The starting design was a nanobody (VHH) directed against a bacterial phosphoesterase, or possibly one domain of it.

Target sequence: MRLGVISDTHDRVPAIEKAVEIFNASNVDAVLHCGDFVSPFALLPFKNLEAPLYAVFGNNDGETDGIARLFSSNGWILNQRPWSFSLDGKTIAMLHEPDGIDEMAESGNYDLIVFGHTHQKSFETRNKTMLVNPGEGCGWVKGTATLAIVDISPESCVFQTIE

Starting nanobody: DVQLVESGGGLVHPGGSLRLSCAASGRTGGIVSMGWFRQAPGKDREFVAAIRWKRGTKYYADSVQGRFTISRDNDKNSVYLQMNSLKPEDTAVYYCAARRRLRSGSLYYFEWYWGRGTQVTVSS

Predicted structure:
């Protein structure tokens, strides 16, 4: 199973447009957005995404009703964080803030945990649980916009720069 | 134009089951997903379930996970929604939906096409 992972896009529409092109070209099974979209209008480029979109709210997502309406009308799936679900027999947890992530990884209950908030890309594995922060989709805090392409079986995480 | 025809709605008691069917006809080329949305009175239309046409991957709204099962017949461009353990909050008009890949110049984009809907009522 191949997943696209992105977070912290912070209204940067051109970065989201490029990310959608990358995800479509990578033939991902789904895209996971770990929050901080900020405005509903910044989500419109995801209408061009072929794969289903799963997301959680981040700490800067203040227009919650507008974002939720846009998700529902486009067939995108949105929840409050933390959120866990099953996709094609794999258990995925989505967070924004990394609080409690160590306990979740040590539990062995998850195949993949994705998160954001720190704007720092990272990948590690604990007890067969992949932990992935895709970095920031906006590129404004750390200077480079990134996303991740994640394979669960066999395990792989590849970061890609977004211009 | 793609046309979507739903059937199988009705009245059922809580805990009961219904099976919805939808057939796509007309301009069916480029369908990448088919599925179901629903709209309860006074609420926005919300996603229920879909299946990716090429890969067969199924995905569900959190509220129906484990209770609803989507399936397909690619030869008939049809999808089915088996709804088990129905609750009063499942009461809605259920819309069949198909997502098509379209082209405008050099760009691809995707649009959802909607059926007319079928009423599902869960009441004691």
């Amino acid at each position: 199973m191949r997943l696209g992972v992105i977070s912290d896009t912070h209204d940067r529409v051109p970065a989201i447009e490029k990310a959608v092109e990358i995800f479509n070209a990578s033939n991902v099974d789904a895209v996971l957005h770990c929050g901080d979209f900020v405005s509903p209008f910044a989500l419109l480029p995801f209408k061009n995404l072929e794969a289903p979109l799963y997301a959680v709210f981040g700490n800067n997502d203040g227009e919650t009703d507008g974002i939720a309406r846009l998700f529902s009308s486009n067939g995108w799936i949105l929840n409050q964080r933390p959120w866990s679900f099953s996709l094609d027999g794999k258990t995925i947890a989505m967070l924004h803030e990394p609080d409690g992530i160590d306990e979740m990884a040590e539990s062995g209950n998850y195949d993949l945990i994705v998160f954001g908030h720190t704007h720092q890309k990272s990948f590690e594995t604990r007890n067969k649980t992949m932990l992935v922060n895709p970095g920031e989709g906006c590129g404004w805090v750390k200077g480079t916009a990134t996303l991740a392409i994640v394979d669960i079986s066999p395990e792989s995480c590849v970061f890609q720069t977004i211009e | 134009d793609v046309q979507l025809v739903e059937s199988g709605g009705g009245l059922v008691h809580p805990g009961g089951s219904l099976r919805l069917s939808c057939a796509a006809s007309g301009r069916t080329g480029g369908i990448v997903s088919m599925g179901w949305f629903r709209q309860a009175p006074g609420k926005d239309r919300e996603f229920v379930a879909a299946i990716r046409w090429k890969r067969g991957t199924k995905y569900y709204a959190d509220s129906v996970q484990g209770r609803f099962t989507i399936s397909r017949d690619n030869d008939k461009n049809s999808v089915y929604l088996q709804m088990n353990s129905l609750k009063p909050e499942d009461t809605a008009v259920y819309y069949c939906a198909a997502r098509r890949r379209l082209r405008s110049g050099s760009l691809y984009y995707f649009e959802w096409y909607w059926g007319r809907g079928t009423q599902v009522t869960v009441s004691s």

All structures and binding effects described here were computed and have yet to be confirmed by experiment. Residues are numbered sequentially along each chain, without an antibody numbering scheme.

The nanobody used both its loops and its framework. In CDR2, Arg52 and Arg55 engaged the target loop around Asp29, while Tyr59 lay against target Pro52 and Ile77. In CDR3, Arg99 hydrogen-bonded to the backbone of target Lys47, Leu49 and Glu50, Phe110 rested on the same stretch, and Trp112 bonded to the backbone of target Asn74. Framework Phe37 and Phe47 covered the region around target Gly75, and Asp44 paired with target Arg69.

## Variant 1: position 57

Thr57→Ile, in CDR2, ranked higher than the starting design and became the baseline. Threonine had made no lasting contact, whereas isoleucine packed against target Asp29 and Asp88. New salt bridges joined binder Arg55 to target Asp88 and binder Arg52 to target Glu50. The larger, nonpolar side chain probably helped seat the loop against these acidic residues.

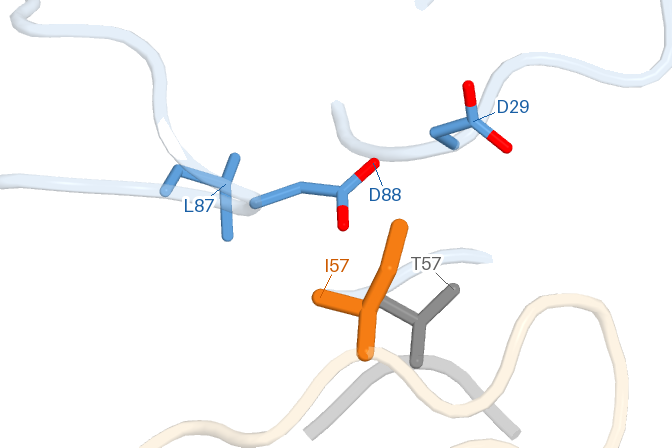
Thr57→Ile beside target Asp29, Leu87 and Asp88, with the old side chain in gray, the new one in orange and target residues in blue. Each close-up shows one of several predicted models, with close polar atoms joined by dashes; the discussion ignores those that don't recur across predictions.

## Variant 2: positions 55 and 112

Arg55→Val with Trp112→Ile ranked far lower, and no reliable pose emerged. In the baseline, Arg55 had formed salt bridges with target Asp29 and Asp88, while Trp112 only grazed target Asn74. Losing the charge pairing is a plausible cause, although the tryptophan may also have supported the nanobody's own structure.

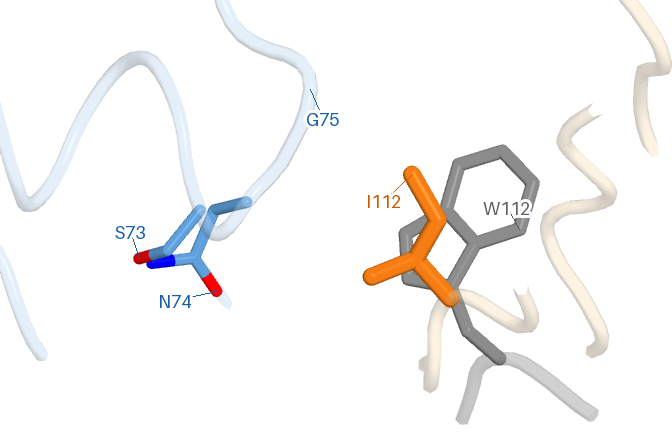
Trp112→Ile near target Ser73, Asn74 and Gly75.

## Variant 3: position 59

Tyr59→Val, in CDR2, left the ranking essentially unchanged and was not kept. Valine packed on target Pro52 and Ile77 as tyrosine had, suggesting that this nonpolar patch did not require an aromatic ring.

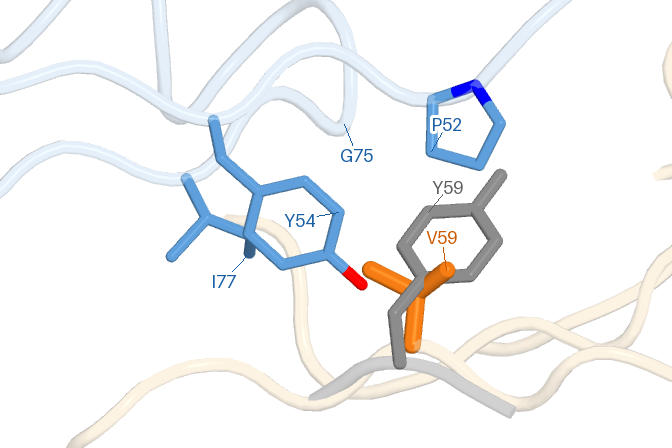
Tyr59→Val with target Pro52, Tyr54, Gly75 and Ile77.

## Variant 4: positions 54 and 101

Combining Lys54→Ser in CDR2 with Arg101→Tyr in CDR3 gave a far lower ranking. The original side chains had only brushed target Asn27 and Glu50, respectively, and neither replacement held a contact. Binder Arg55 also lost its salt bridge to target Asp88. The direct losses seem too small to explain the drop, but removing two positive charges near an acidic surface may have contributed.

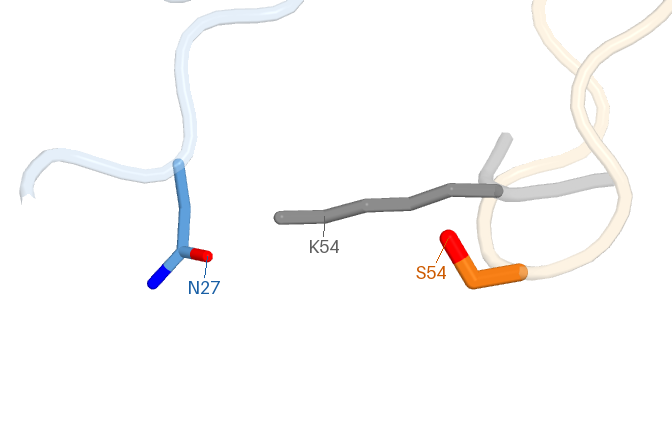
Lys54→Ser near target Asn27.

## Variant 5: positions 54 and 110

Lys54→Arg together with Phe110→Leu ranked higher, and both changes entered the baseline. Arginine packed on target Asn27, which lysine had scarcely reached. In CDR3, leucine gave up phenylalanine's contact with target Leu49, kept those with Asn48 and Glu50, and added a hydrogen bond from its own backbone to Asn48. Binder Arg101 now formed a salt bridge with target Glu50. The smaller leucine may have let CDR3 settle more closely, but the two contributions could not be separated.

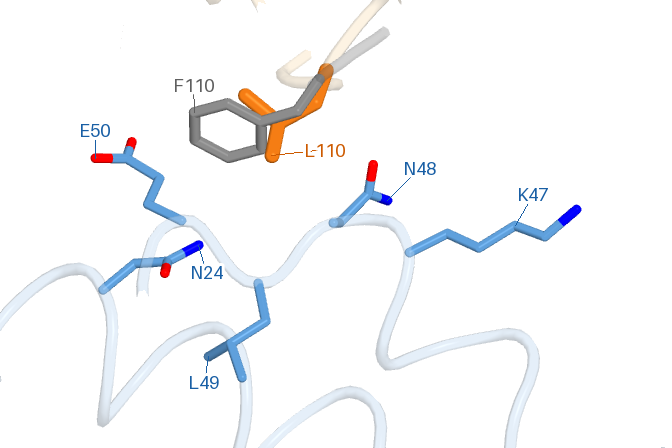
Phe110→Leu with target Asn24 and the stretch from Lys47 to Glu50.

## Variant 6: positions 59 and 99

The variant carrying Tyr59→Phe and Arg99→Ser ranked far below the baseline. Phenylalanine stayed on target Pro52 and added packing on Tyr54 and Leu87. Serine, however, lost the hydrogen bonds that Arg99 had made to the backbone of target Leu49 and Glu50. Because position 59 had already tolerated valine, shortening residue 99 was the likelier cause.

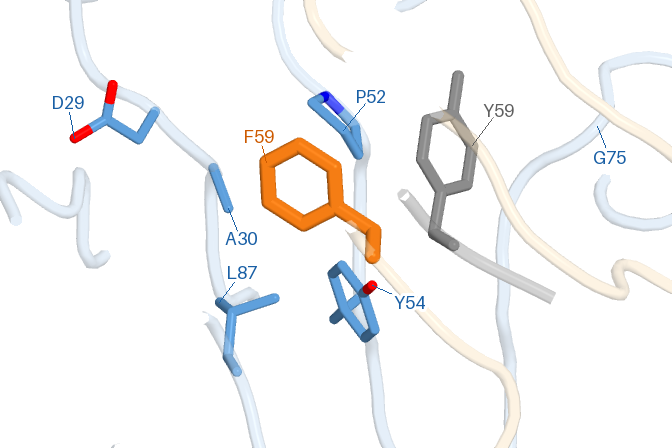
Tyr59→Phe among target Asp29, Pro52, Tyr54 and Leu87.

## Variant 7: positions 99 and 110

Arg99→Val with Leu110→Arg ranked far lower and could not be placed on the target with confidence. Both original residues had gripped the target stretch from Asn48 to Glu50. Valine has no side-chain hydrogen-bond donor, and an arginine at position 110 evidently did not compensate.

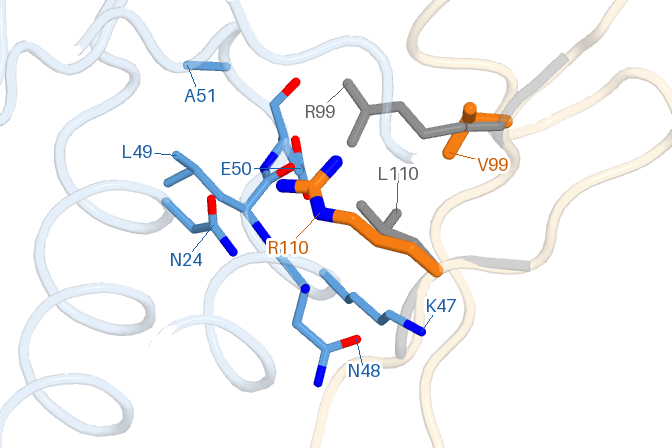
Leu110→Arg and Arg99→Val, laid onto the baseline pose, near target Asn24 and Lys47 to Ala51.

## Variant 8: position 58

Lys58→Thr, in CDR2, ranked about level with the baseline and was set aside. Lysine had made only glancing contact with target Tyr54 and Leu87, and threonine just brushed Tyr54, consistent with a peripheral position.

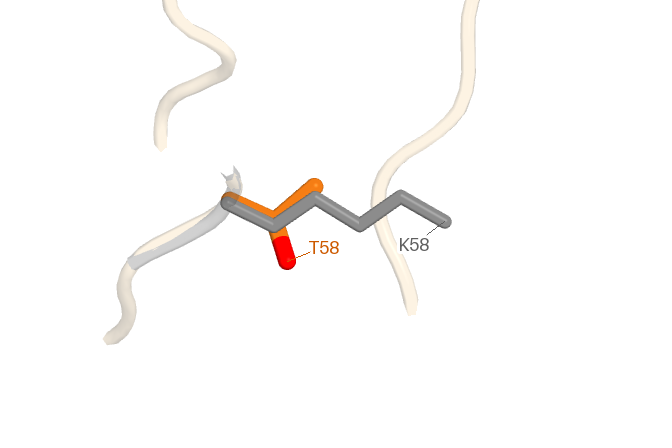
Lys58→Thr, with no target residue close enough to be drawn.

## Variant 9: positions 57 and 101

Ile57→Thr with Arg101→Lys lowered the ranking. Threonine gave up isoleucine's packing on target Asp29, Leu87 and Asp88, and binder Arg55 lost its salt bridge to Asp88, mirroring variant 1. Lysine kept the salt bridge to target Glu50 but no longer packed against it. Either change could have contributed.

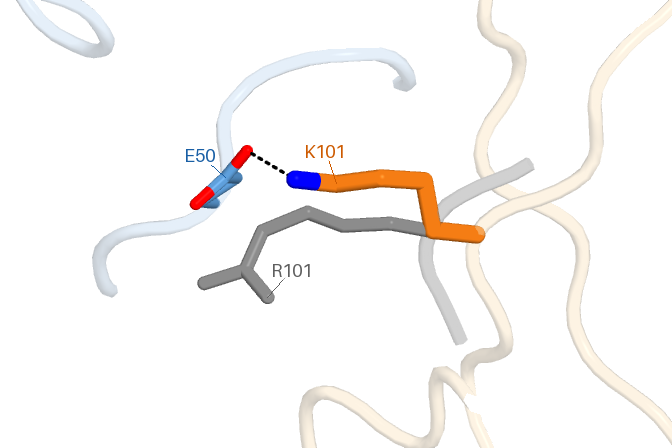
Arg101→Lys beside target Glu50.

## Variant 10: positions 52 and 54

Arg52→Met and Arg54→His, both in CDR2, made little difference to the ranking and were not retained. Arg52 had hydrogen-bonded to the backbone of target Val28, packed on Glu50 and Ala51, and formed a salt bridge with Glu50. Methionine instead packed on target Pro52, while histidine lost the contact with Asn27. Nonpolar packing may have offset the lost polar contacts.

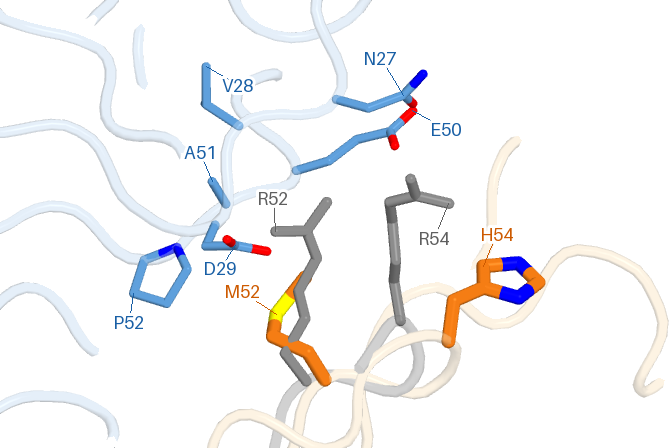
Arg52→Met and Arg54→His near target Asn27 to Asp29 and Glu50 to Pro52.

## Variant 11: positions 57 and 59

With Ile57→Leu and Tyr59→Arg, the ranking stayed about the same, so the baseline stood. Leucine kept the packing on target Asp29 and Asp88, though not Leu87. Arginine remained on target Pro52, presumably through its aliphatic stem, and hydrogen-bonded to the backbone of Gly75. Elsewhere, binder Arg99 exchanged its bond to the backbone of target Glu50 for one to Lys47.

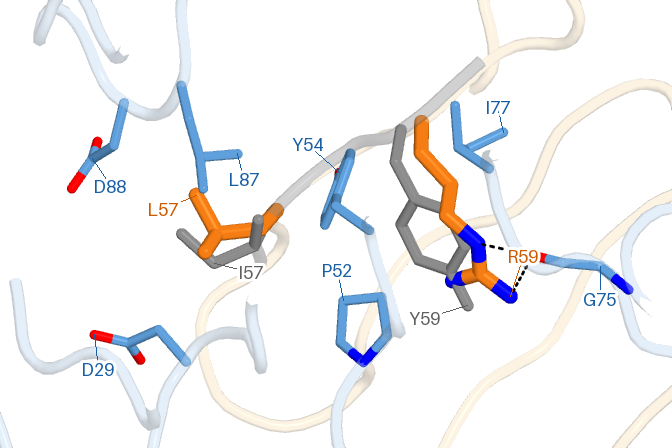
Tyr59→Arg and Ile57→Leu with target Asp29, Pro52, Gly75, Leu87 and Asp88.

## Variant 12: positions 52 and 55

Arg52→Lys paired with Arg55→Asn ranked far lower. Lysine kept the bond to the backbone of target Val28, but its salt bridge went to Asp29 instead of Glu50. Asparagine hydrogen-bonded to target Asp29 and, being short and neutral, could not replace the salt bridges to Asp29 and Asp88. Several other binder contacts with target Glu50 also disappeared. Since position 52 had accepted methionine, the loss of Arg55 was the stronger suspect.

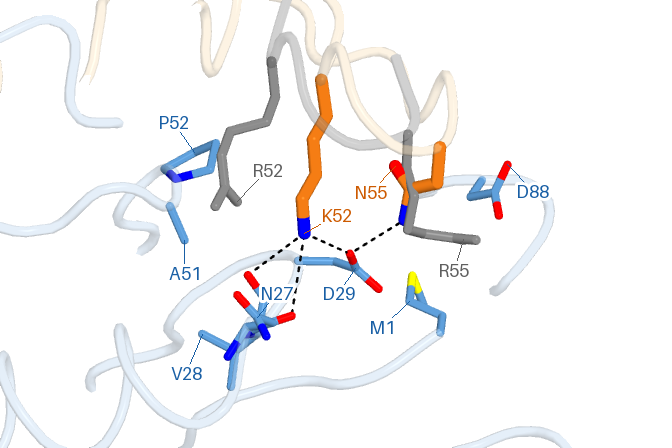
Arg52→Lys and Arg55→Asn near target Val28, Asp29, Pro52 and Asp88.

## Variant 13: position 54

Arg54→Asn ranked on a par with the baseline and was not adopted. The packing on target Asn27 vanished at no evident cost, which suggested that Phe110→Leu had supplied more of the gain in variant 5.

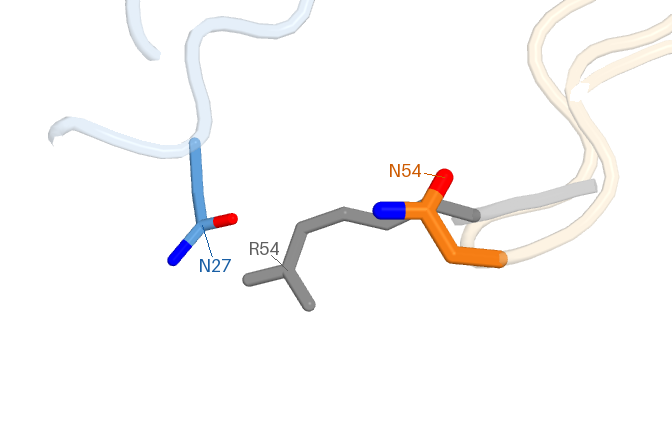
Arg54→Asn near target Asn27.

## Variant 14: positions 54 and 99

Arg54→Glu with Arg99→Tyr fell far below the baseline in rank. Glutamate made no stable contact. Tyrosine hydrogen-bonded to the backbone of target Lys47 and Leu49 and packed on Glu50, but binder Arg52 and Arg101 lost their packing on Glu50, and Arg55 its salt bridge to target Asp88. Backbone bonds alone were therefore not enough, and the shift toward negative charge probably suited this acidic surface poorly.

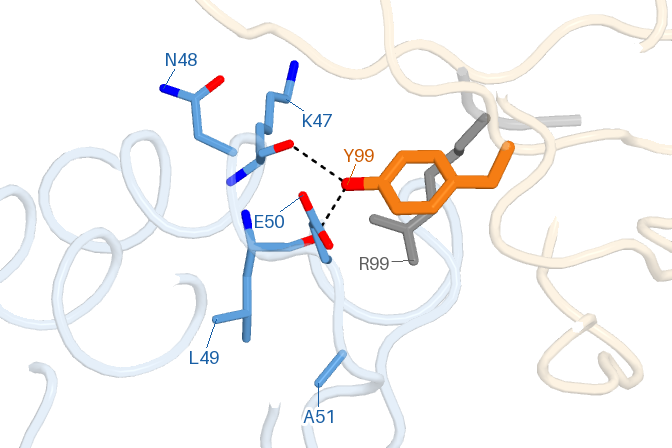
Arg99→Tyr against target Lys47 to Ala51.

## Variant 15: positions 57 and 58

Ile57→Leu with Lys58→Ala ranked higher and became the new baseline. Leucine packed on target Leu87 and Asp88 but left Asp29, while alanine dropped lysine's faint contacts with target Tyr54 and Leu87. These contacts do not explain the gain. Leu57 had brought no improvement alongside Arg59 in variant 11, so the benefit may depend on its neighbors.

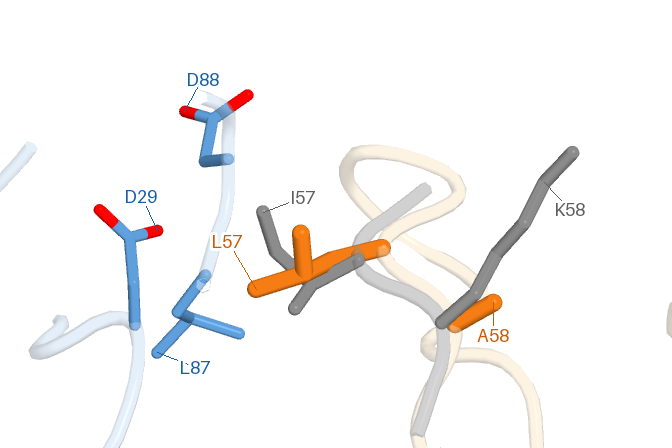
Ile57→Leu and Lys58→Ala near target Asp29, Leu87 and Asp88.

## Variant 16: positions 33 and 101

Ser33→Gln, in CDR1, with Arg101→Lys ranked lower. Glutamine just reached target Glu50, which serine had not, and lysine preserved both the packing and the salt bridge there. However, binder Val32 lost its packing on target Glu50, Tyr108 its hydrogen bond to Glu50, and Leu110 its backbone bond to Asn48. Either change may have disturbed this crowded site.

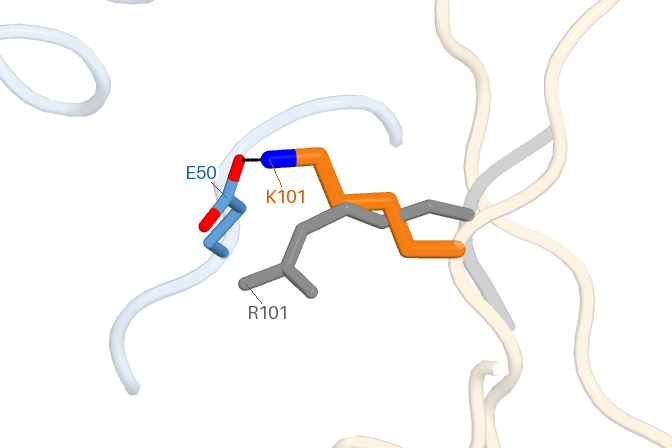
Arg101→Lys next to target Glu50.

## The final design

Variant 15 was the best overall. It carried Lys54→Arg, Thr57→Leu, Lys58→Ala and Phe110→Leu, ranked far above the starting design, and had a confidently predicted interface.

Final nanobody: DVQLVESGGGLVHPGGSLRLSCAASGRTGGIVSMGWFRQAPGKDREFVAAIRWRRGLAYYADSVQGRFTISRDNDKNSVYLQMNSLKPEDTAVYYCAARRRLRSGSLYYLEWYWGRGTQVTVSS

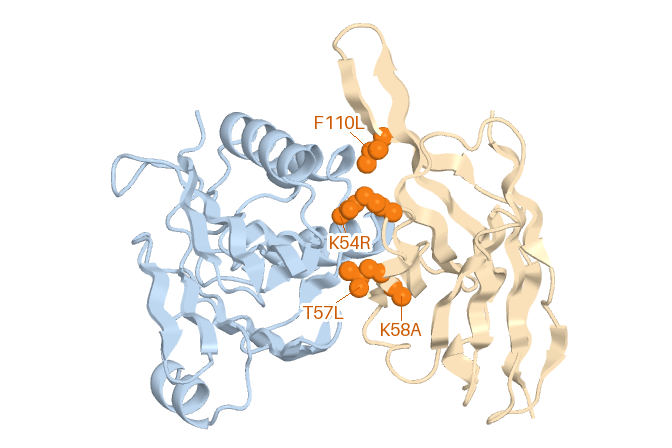
The final complex, with the target in pale blue, the binder in pale orange and the side chains that differ from the start as orange spheres.

## What the target wants from a binder

The predictions favor positive charge facing target Asp29, Asp88 and Glu50. Binder Arg55 bridged the two aspartates, Arg99 held the backbone of target Leu49 and Glu50, and Arg101 paired with Glu50. Every variant replacing one of these arginines ranked lower, even with lysine at 101, although each also carried a second change.

Aliphatic packing is favored too: leucine or isoleucine at binder position 57 against target Leu87 and Asp88, and leucine at 110 against target Asn48 and Glu50. Framework Phe37 and Phe47, which were never varied, covered the target surface between Ser72 and Ile77. Binder positions 52, 54, 58 and 59 accepted a range of side chains.

The predictions argue against threonine at 57, neutral residues at 55 or 99, and a broad loss of positive charge. They also suggest caution with changes that disturb the contacts around target Glu50.